# Fitting a nanobody to a transcriptional repressor

A tyrosine juts from a helix of the target, a transcriptional repressor from the FCB group of bacteria, and all three binding loops (CDRs) of the starting nanobody met there. Every structure and binding effect described here was predicted, and none was measured.

Target sequence: MTNQEAYSLLRQSGLRMTGLKREIVDLFLGGACGLSVKGVMANLLSTPAVSTVYRALNSLNKNGFLRYSVGPEGVVQYRCTSKYFPEHGHFCCTKCGGTIPVTRKLPRAFLDLLEQEYGVRVNSADFLLEGKCDKCRNL

Starting nanobody: QVQLQESGGGLVQAGGSLRLSCAASGSIGGIYRGGWYRQAPGKQREFVAISIDDDEKYAGSVKGRFTISRDNAKNTVYLQMNSLEPEDTAVYYCNVEIDEDNYWGQGTQVTVSA

Predicted complex (target, then binder):
């Protein structure tokens, strides 16, 4: 999905697009691995107050662009939802932080098996691969 | 620097209520993100509730029974726990984010008797 397509969908959903929200949207569409508030702040060109970043992230979460997960160590990480980042994955290098978009989707037949095994309906699926990229795996 | 003081734990009968408090000292500004975690004996620490700005999220096991809230004038995060069950017995830890850093409380024991 292009950045302009994402902005259009967000405006259609009622989001007021500020310069800060555009920066954040661009950051996550660029294939960023899950980011904490600290990670988002470190990647902005602007220097907004922390409270302003929290409000923007919350707005993007409520609007359906971001979701957040809460880890056992209390770290909250934000990621794009499948609506803006289709059912496919990312590879994130644990050494250099580089990302590779994985354009293959999880096979429908595999998802069908999981639905039967667990008695669930899968509405969306995305995945994260972590490891060492080609540049880092021989170091 | 930043210190967290948890209170409000104790022993309660099943069906009862408790209100946990987590007051932050030395902080600059308010608590924008606050949360509660718990750890039962022999288990890993698990998520209970989180409040970020005006959004809230709960673990499925406590949804509808527990309510998180914040009072930024007092730099305090609360967890109202209603309809307590023996399975809620654990040490409860508050977690807050102040100035982009995470801070953990010391823990407060909650014991729910049958």

That tyrosine was the target's Y54. Nearby, the nanobody's CDR2 and framework covered strands bearing target Y68, V70 and V76, while CDR3 reached helical target residues K38, M41 and V50. Numbering is sequential along each chain, not an antibody scheme. All mutations were in the nanobody, and each candidate was compared with the parent sequence, the best design so far.

## Candidate 1

CDR2 received I to F at position 52 and D to E at position 55. I52 had nestled among target Y54, Y68 and V76, while D55 touched target K62 and hydrogen-bonded to Y68. Predicted binding was reduced. No reliable binding arrangement emerged, perhaps because the larger side chains did not fit.

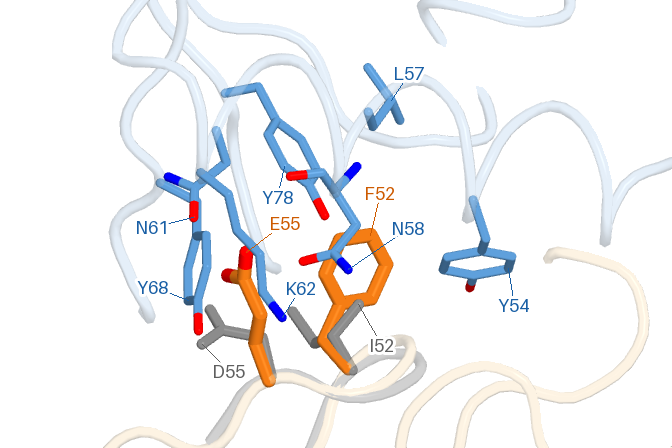
Mutations I52F and D55E overlaid on the parent's pose near target Y54, K62 and Y68, with old side chains gray, new ones orange and target residues blue. Only one of the repeated predictions is pictured each time, with dashes for its possible hydrogen bonds; some don't hold up in repeat predictions, and the text doesn't count them.

## Candidate 2

I to V at position 52 shortened the same side chain, while N to D at position 102 altered a CDR3 residue grazing target E73 to V75. The pair underperformed in silico. Its placement was uncertain, and valine may have underfilled the space.

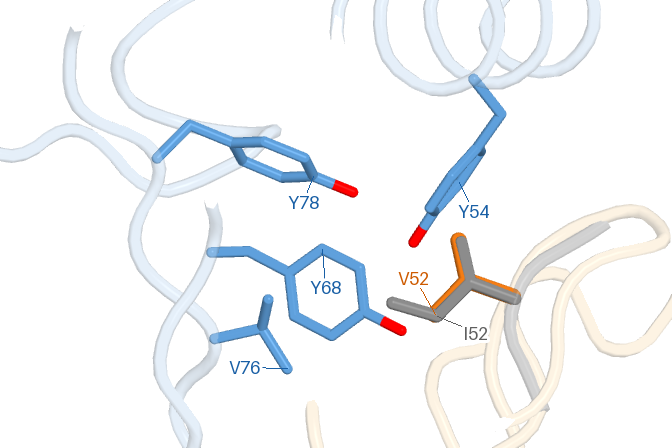
I52V overlaid on the parent's pose near target Y54, Y68 and V76.

## Candidate 3

Y to L at position 32 replaced a CDR1 ring resting on target S51 and Y54. D to E at position 99 lengthened a CDR3 residue with no lasting contact. Predicted binding improved, and both were kept. L32 additionally reached target V50, which E99 only brushed, so leucine may have suited that nonpolar surface.

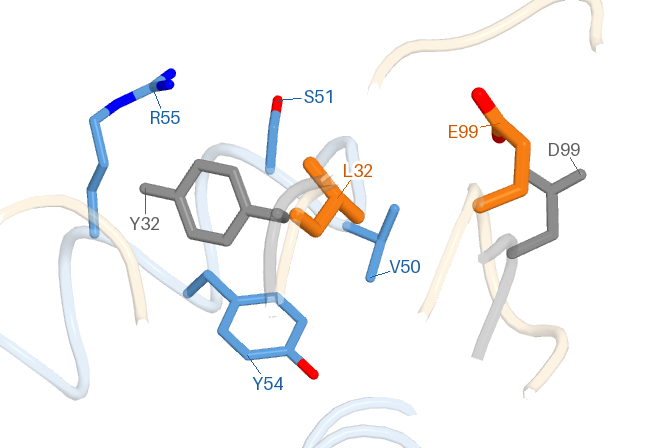
Y32L and D99E beside target V50, S51 and Y54.

## Candidate 4

R to G at position 33 came with D to N at position 55. In CDR1, R33 had lain against target Y54 and V76 and hydrogen-bonded to the G74 backbone, while D55 bonded to target Y68. The modelled interaction got much weaker. No convincing complex formed, possibly reflecting lost packing, lost charge or both.

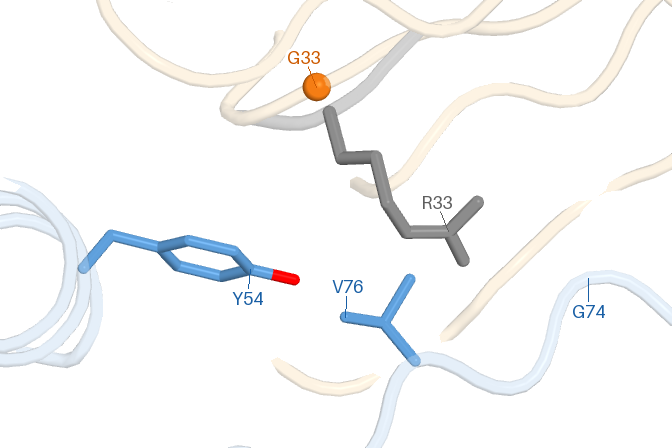
R33G overlaid on the parent's pose near target Y54, G74 and V76.

## Candidate 5

D to G at position 55 removed the side chain bonded to target Y68. E to D at position 100 shortened a CDR3 residue touching target K38, M41 and V50. Together they were predicted to be very harmful. The nanobody could not be placed reliably, and glycine may have loosened CDR2.

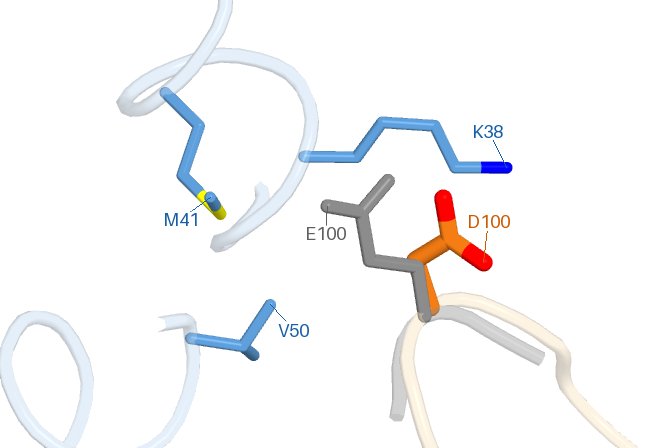
E100D beside target K38, M41 and V50.

## Candidate 6

CDR1 took G to E at position 30, previously without stable contacts, and R to Q at position 33, which had touched target Y54, G74 and V76. This candidate outperformed the parent sequence in silico and replaced it. Q33 traded its backbone hydrogen bond for one to target Y54, a plausible benefit, though E30 also skimmed target R55.

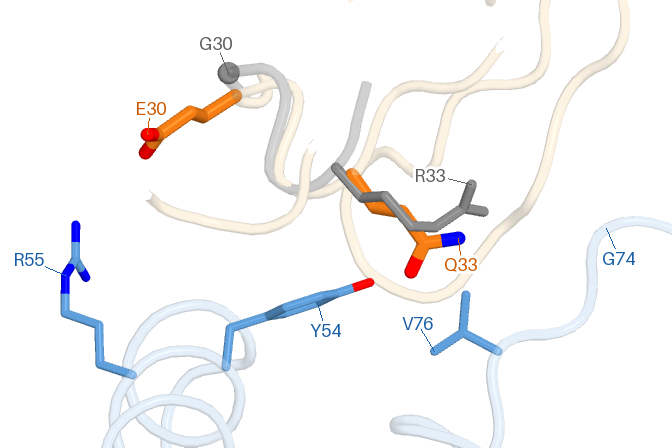
R33Q and G30E near target Y54, R55 and V76.

## Candidate 7

I to T at position 50 and I to G at position 52 replaced CDR2 isoleucines covering target V70 and the Y54, Y68 and V76 cluster, respectively. Predicted binding fell sharply. No dependable pose remained, probably because so much hydrophobic surface was gone.

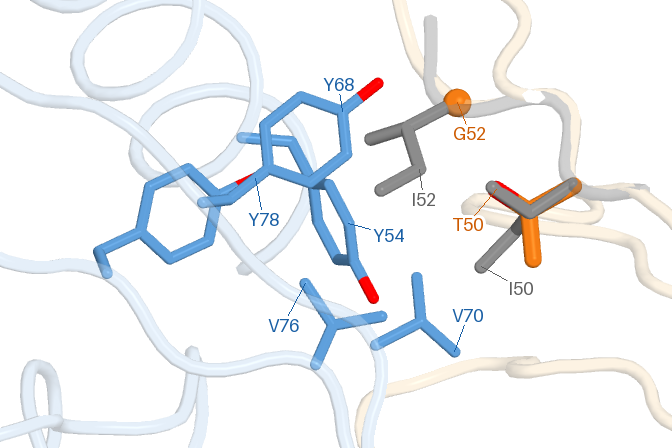
I52G and I50T overlaid on the parent's pose near target Y54, Y68 and V70.

## Candidate 8

CDR3 received E to Y at position 97, a hydrogen-bond partner of target Y54, and E to D at position 100, which touched target M41 and V50. Predicted binding was essentially unchanged, and neither was kept. Y97 leaned on target V50 and Y54, and D100 made a backbone hydrogen bond with target K38. Salt bridges appeared elsewhere, but D54 lost its bond to target N58, so the effects may have cancelled.

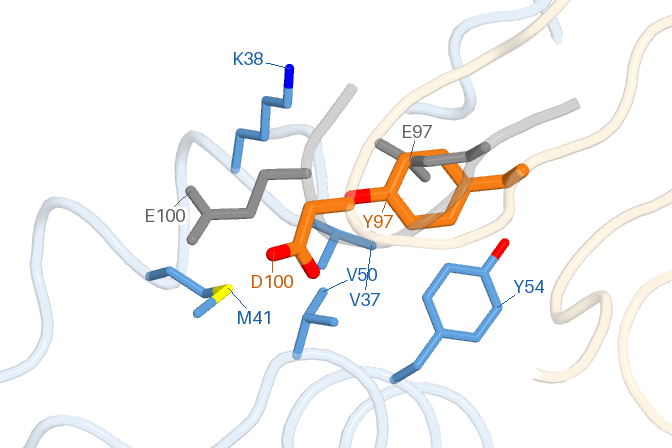
E97Y and D100 in place of E100, near target K38, V50 and Y54.

## Candidate 9

I to N at position 50, against target V70, accompanied E to L at position 56, a CDR2 residue grazing target Y68. The modelled interaction got weaker. N50 still met V70, L56 had no steady partner, and framework Y37 lost contact with V70. A polar amide probably suited that valine poorly.

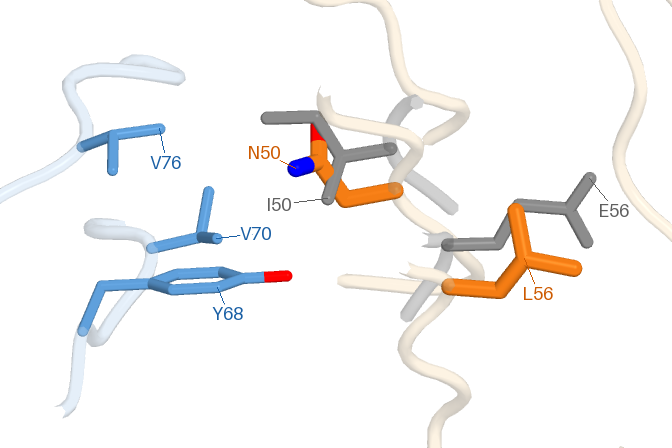
I50N and E56L near target Y68 and V70.

## Candidate 10

K to L at position 57 changed a CDR2 residue that lay along target Y68 and bonded to its backbone. E to M at position 100 changed the contact with target M41 and V50. The pair was predicted to be harmless, but was not adopted. L57 lost the hydrogen bond while M100 added contact with target K38, perhaps an even trade.

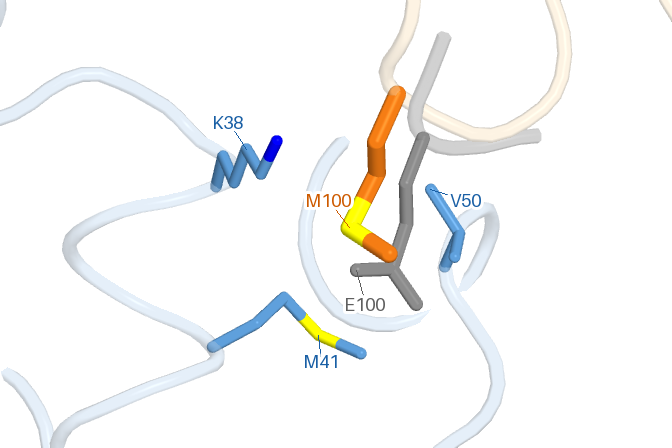
E100M beside target K38, M41 and V50.

## Candidate 11

The sole mutation was D to L at position 53, in CDR2, where aspartate had hydrogen-bonded to target N58. It was predicted to be helpful and was carried forward. L53 spread across target Y54, R55 and N58, suggesting that broader packing on this helix outweighed the lost bond.

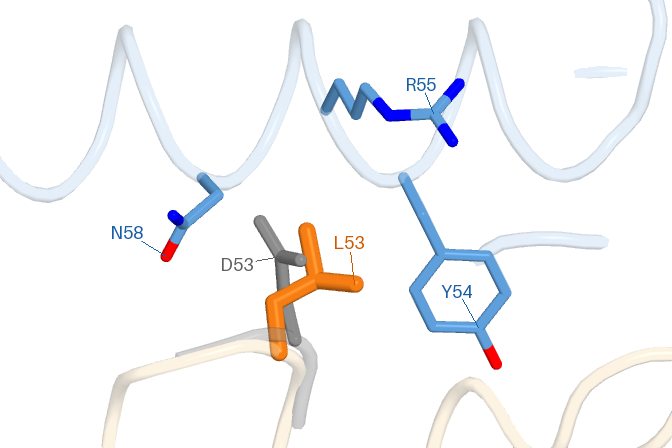
D53L beside target Y54, R55 and N58.

## Candidate 12

L to I at position 32 was paired with D to Y at position 54. L32 had touched target V50, S51 and Y54, while D54, in CDR2, hydrogen-bonded to target N58 and formed a salt bridge with K62. The candidate underperformed badly in silico. I32 lost target V50 and the new tyrosine found no stable partner, with the missing polar bonds likely the greater cost.

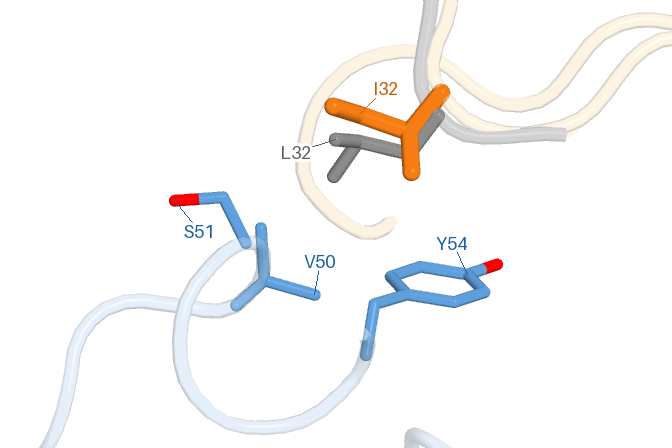
L32I beside target V50, S51 and Y54.

## Candidate 13

I to T at position 50, over target V70, joined D to N at position 55, which by then engaged both target K62 and Y68. Predicted binding was greatly reduced. T50 still touched V70, and N55 hydrogen-bonded to target N58, N61 and Y68. Those bonds apparently could not offset losing the K62 salt bridge and Q33's bond to target Y54.

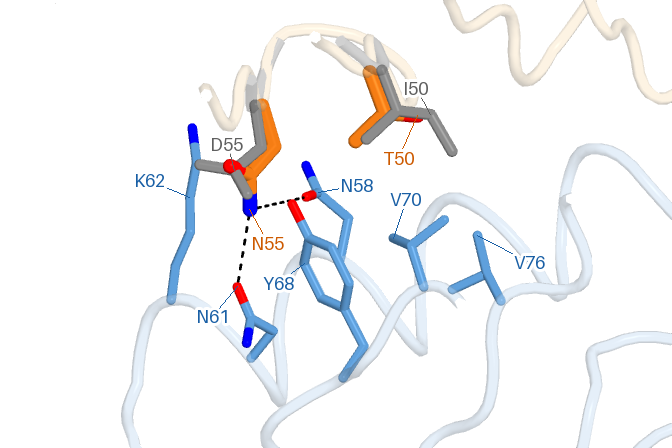
D55N and I50T near target N58, K62, Y68 and V70.

## Candidate 14

D to W at position 55 alone replaced the acid linking target K62 and Y68. It was expected to hurt severely. No trustworthy pose emerged, suggesting that a bulky neutral ring could not substitute for a compact carboxylate.

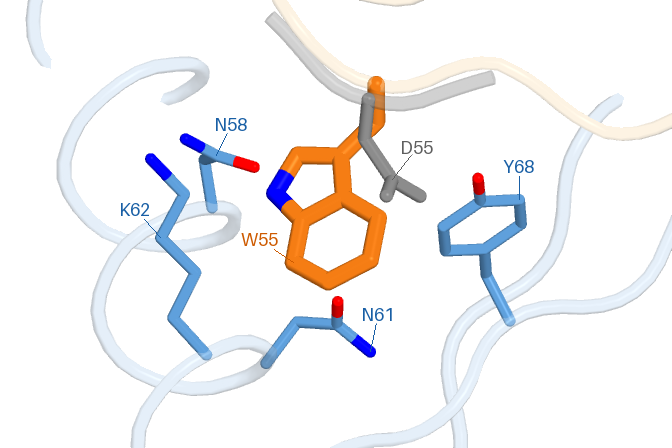
D55W near target K62 and Y68.

## Candidate 15

I to L at position 52 reshaped the residue among target Y54, Y68 and V76, and D to H at position 55 replaced the partner of target K62 and Y68. The modelled interaction became far weaker. L52 lost V76, and H55 touched target N61 and K62 without the former polar bonds. Either loss could have mattered.

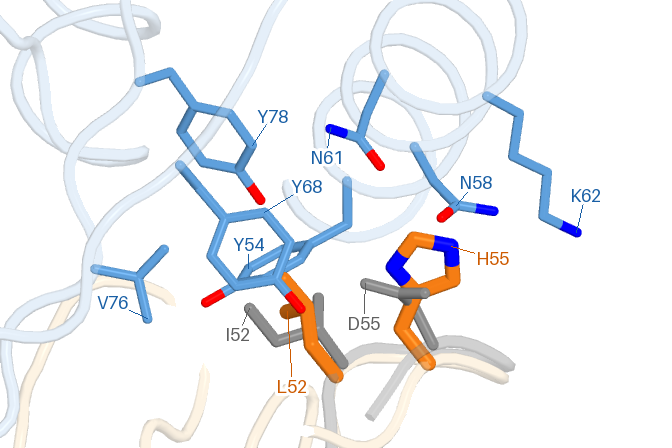
I52L and D55H near target Y54, K62, Y68 and V76.

## Candidate 16

L to I at position 53, on target Y54, R55 and N58, came with K to R at position 57, on target Y68. Predicted binding stayed about level, so the parent sequence stood. I53 lost R55 while R57 bonded to the Y68 backbone, possibly compensating.

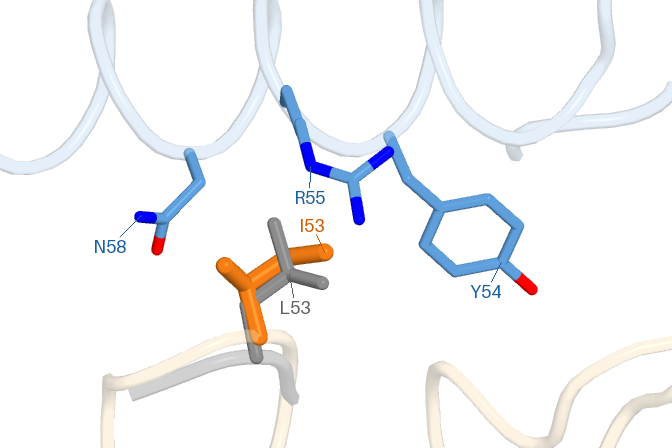
L53I beside target Y54, R55 and N58.

## Candidate 17

D to E at position 54 lengthened the acid holding target N58 and K62, and K to V at position 57 shortened a neighbour of target Y68. The combination was predicted to be very harmful. V57 still touched Y68, but E54 had no lasting contacts and D55 lost its hydrogen bond. Charge alone seemed insufficient without the matching reach.

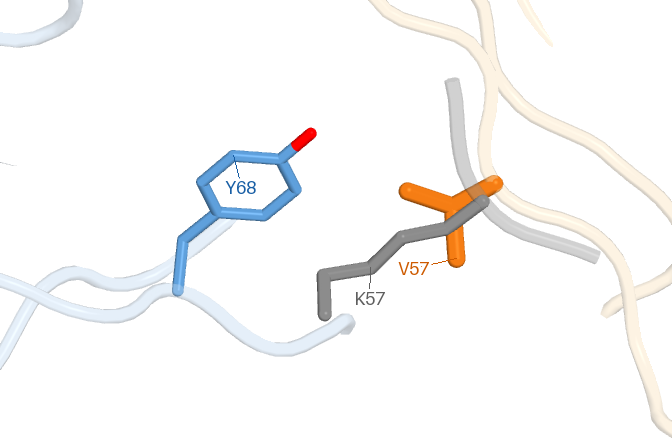
K57V beside target Y68.

## Candidate 18

E to I at position 56 and E to L at position 100 replaced acids that grazed target Y68 and rested on target M41 and V50, respectively. Predicted binding improved, and both were retained. I56 remained peripheral, whereas L100 contacted target V37, K38, M41 and V50, making hydrophobic packing there the likelier explanation.

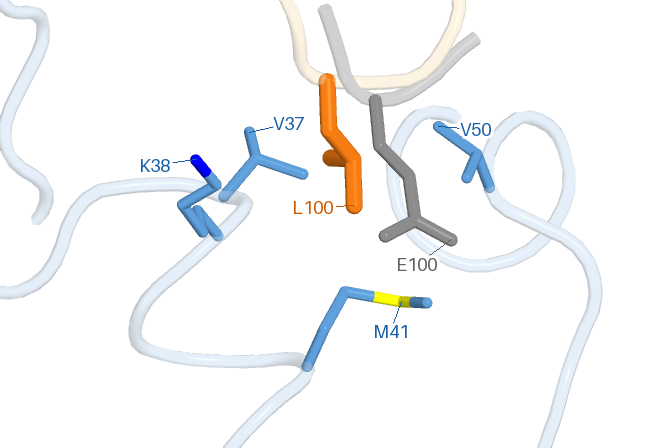
E100L among target V37, K38, M41 and V50.

## What this target wants

Candidate 18 was the best design, with predicted binding far better than at the start and a confidently modelled interface. It carried the new residues E30, L32, Q33, L53, I56, E99 and L100.

Final nanobody: QVQLQESGGGLVQAGGSLRLSCAASGSIGEILQGGWYRQAPGKQREFVAISILDDIKYAGSVKGRFTISRDNAKNTVYLQMNSLEPEDTAVYYCNVEIELDNYWGQGTQVTVSA

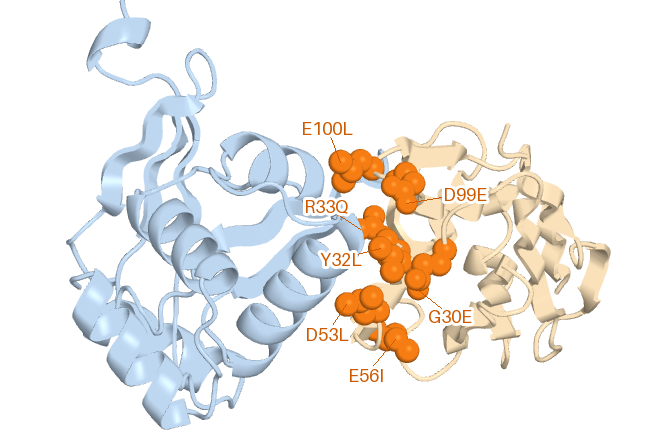
The final complex, with the target pale blue, the nanobody pale orange and mutated side chains as orange spheres.

The predictions favored hydrophobic cover for the target's strands: I52 among target Y54, Y68 and V76, and I50 with framework Y37 and F47 over target V70. On the helices they favored leucine at nanobody positions 32, 53 and 100, though only L53 was tested alone. Q33 and E97 supplied hydrogen bonds to target Y54.

Facing target N58, K62 and Y68, the predictions favored short acids, D54 and D55. Every candidate altering nanobody position 50, 52, 54 or 55 underperformed in silico, usually alongside a second mutation, so even conservative swaps there looked best avoided.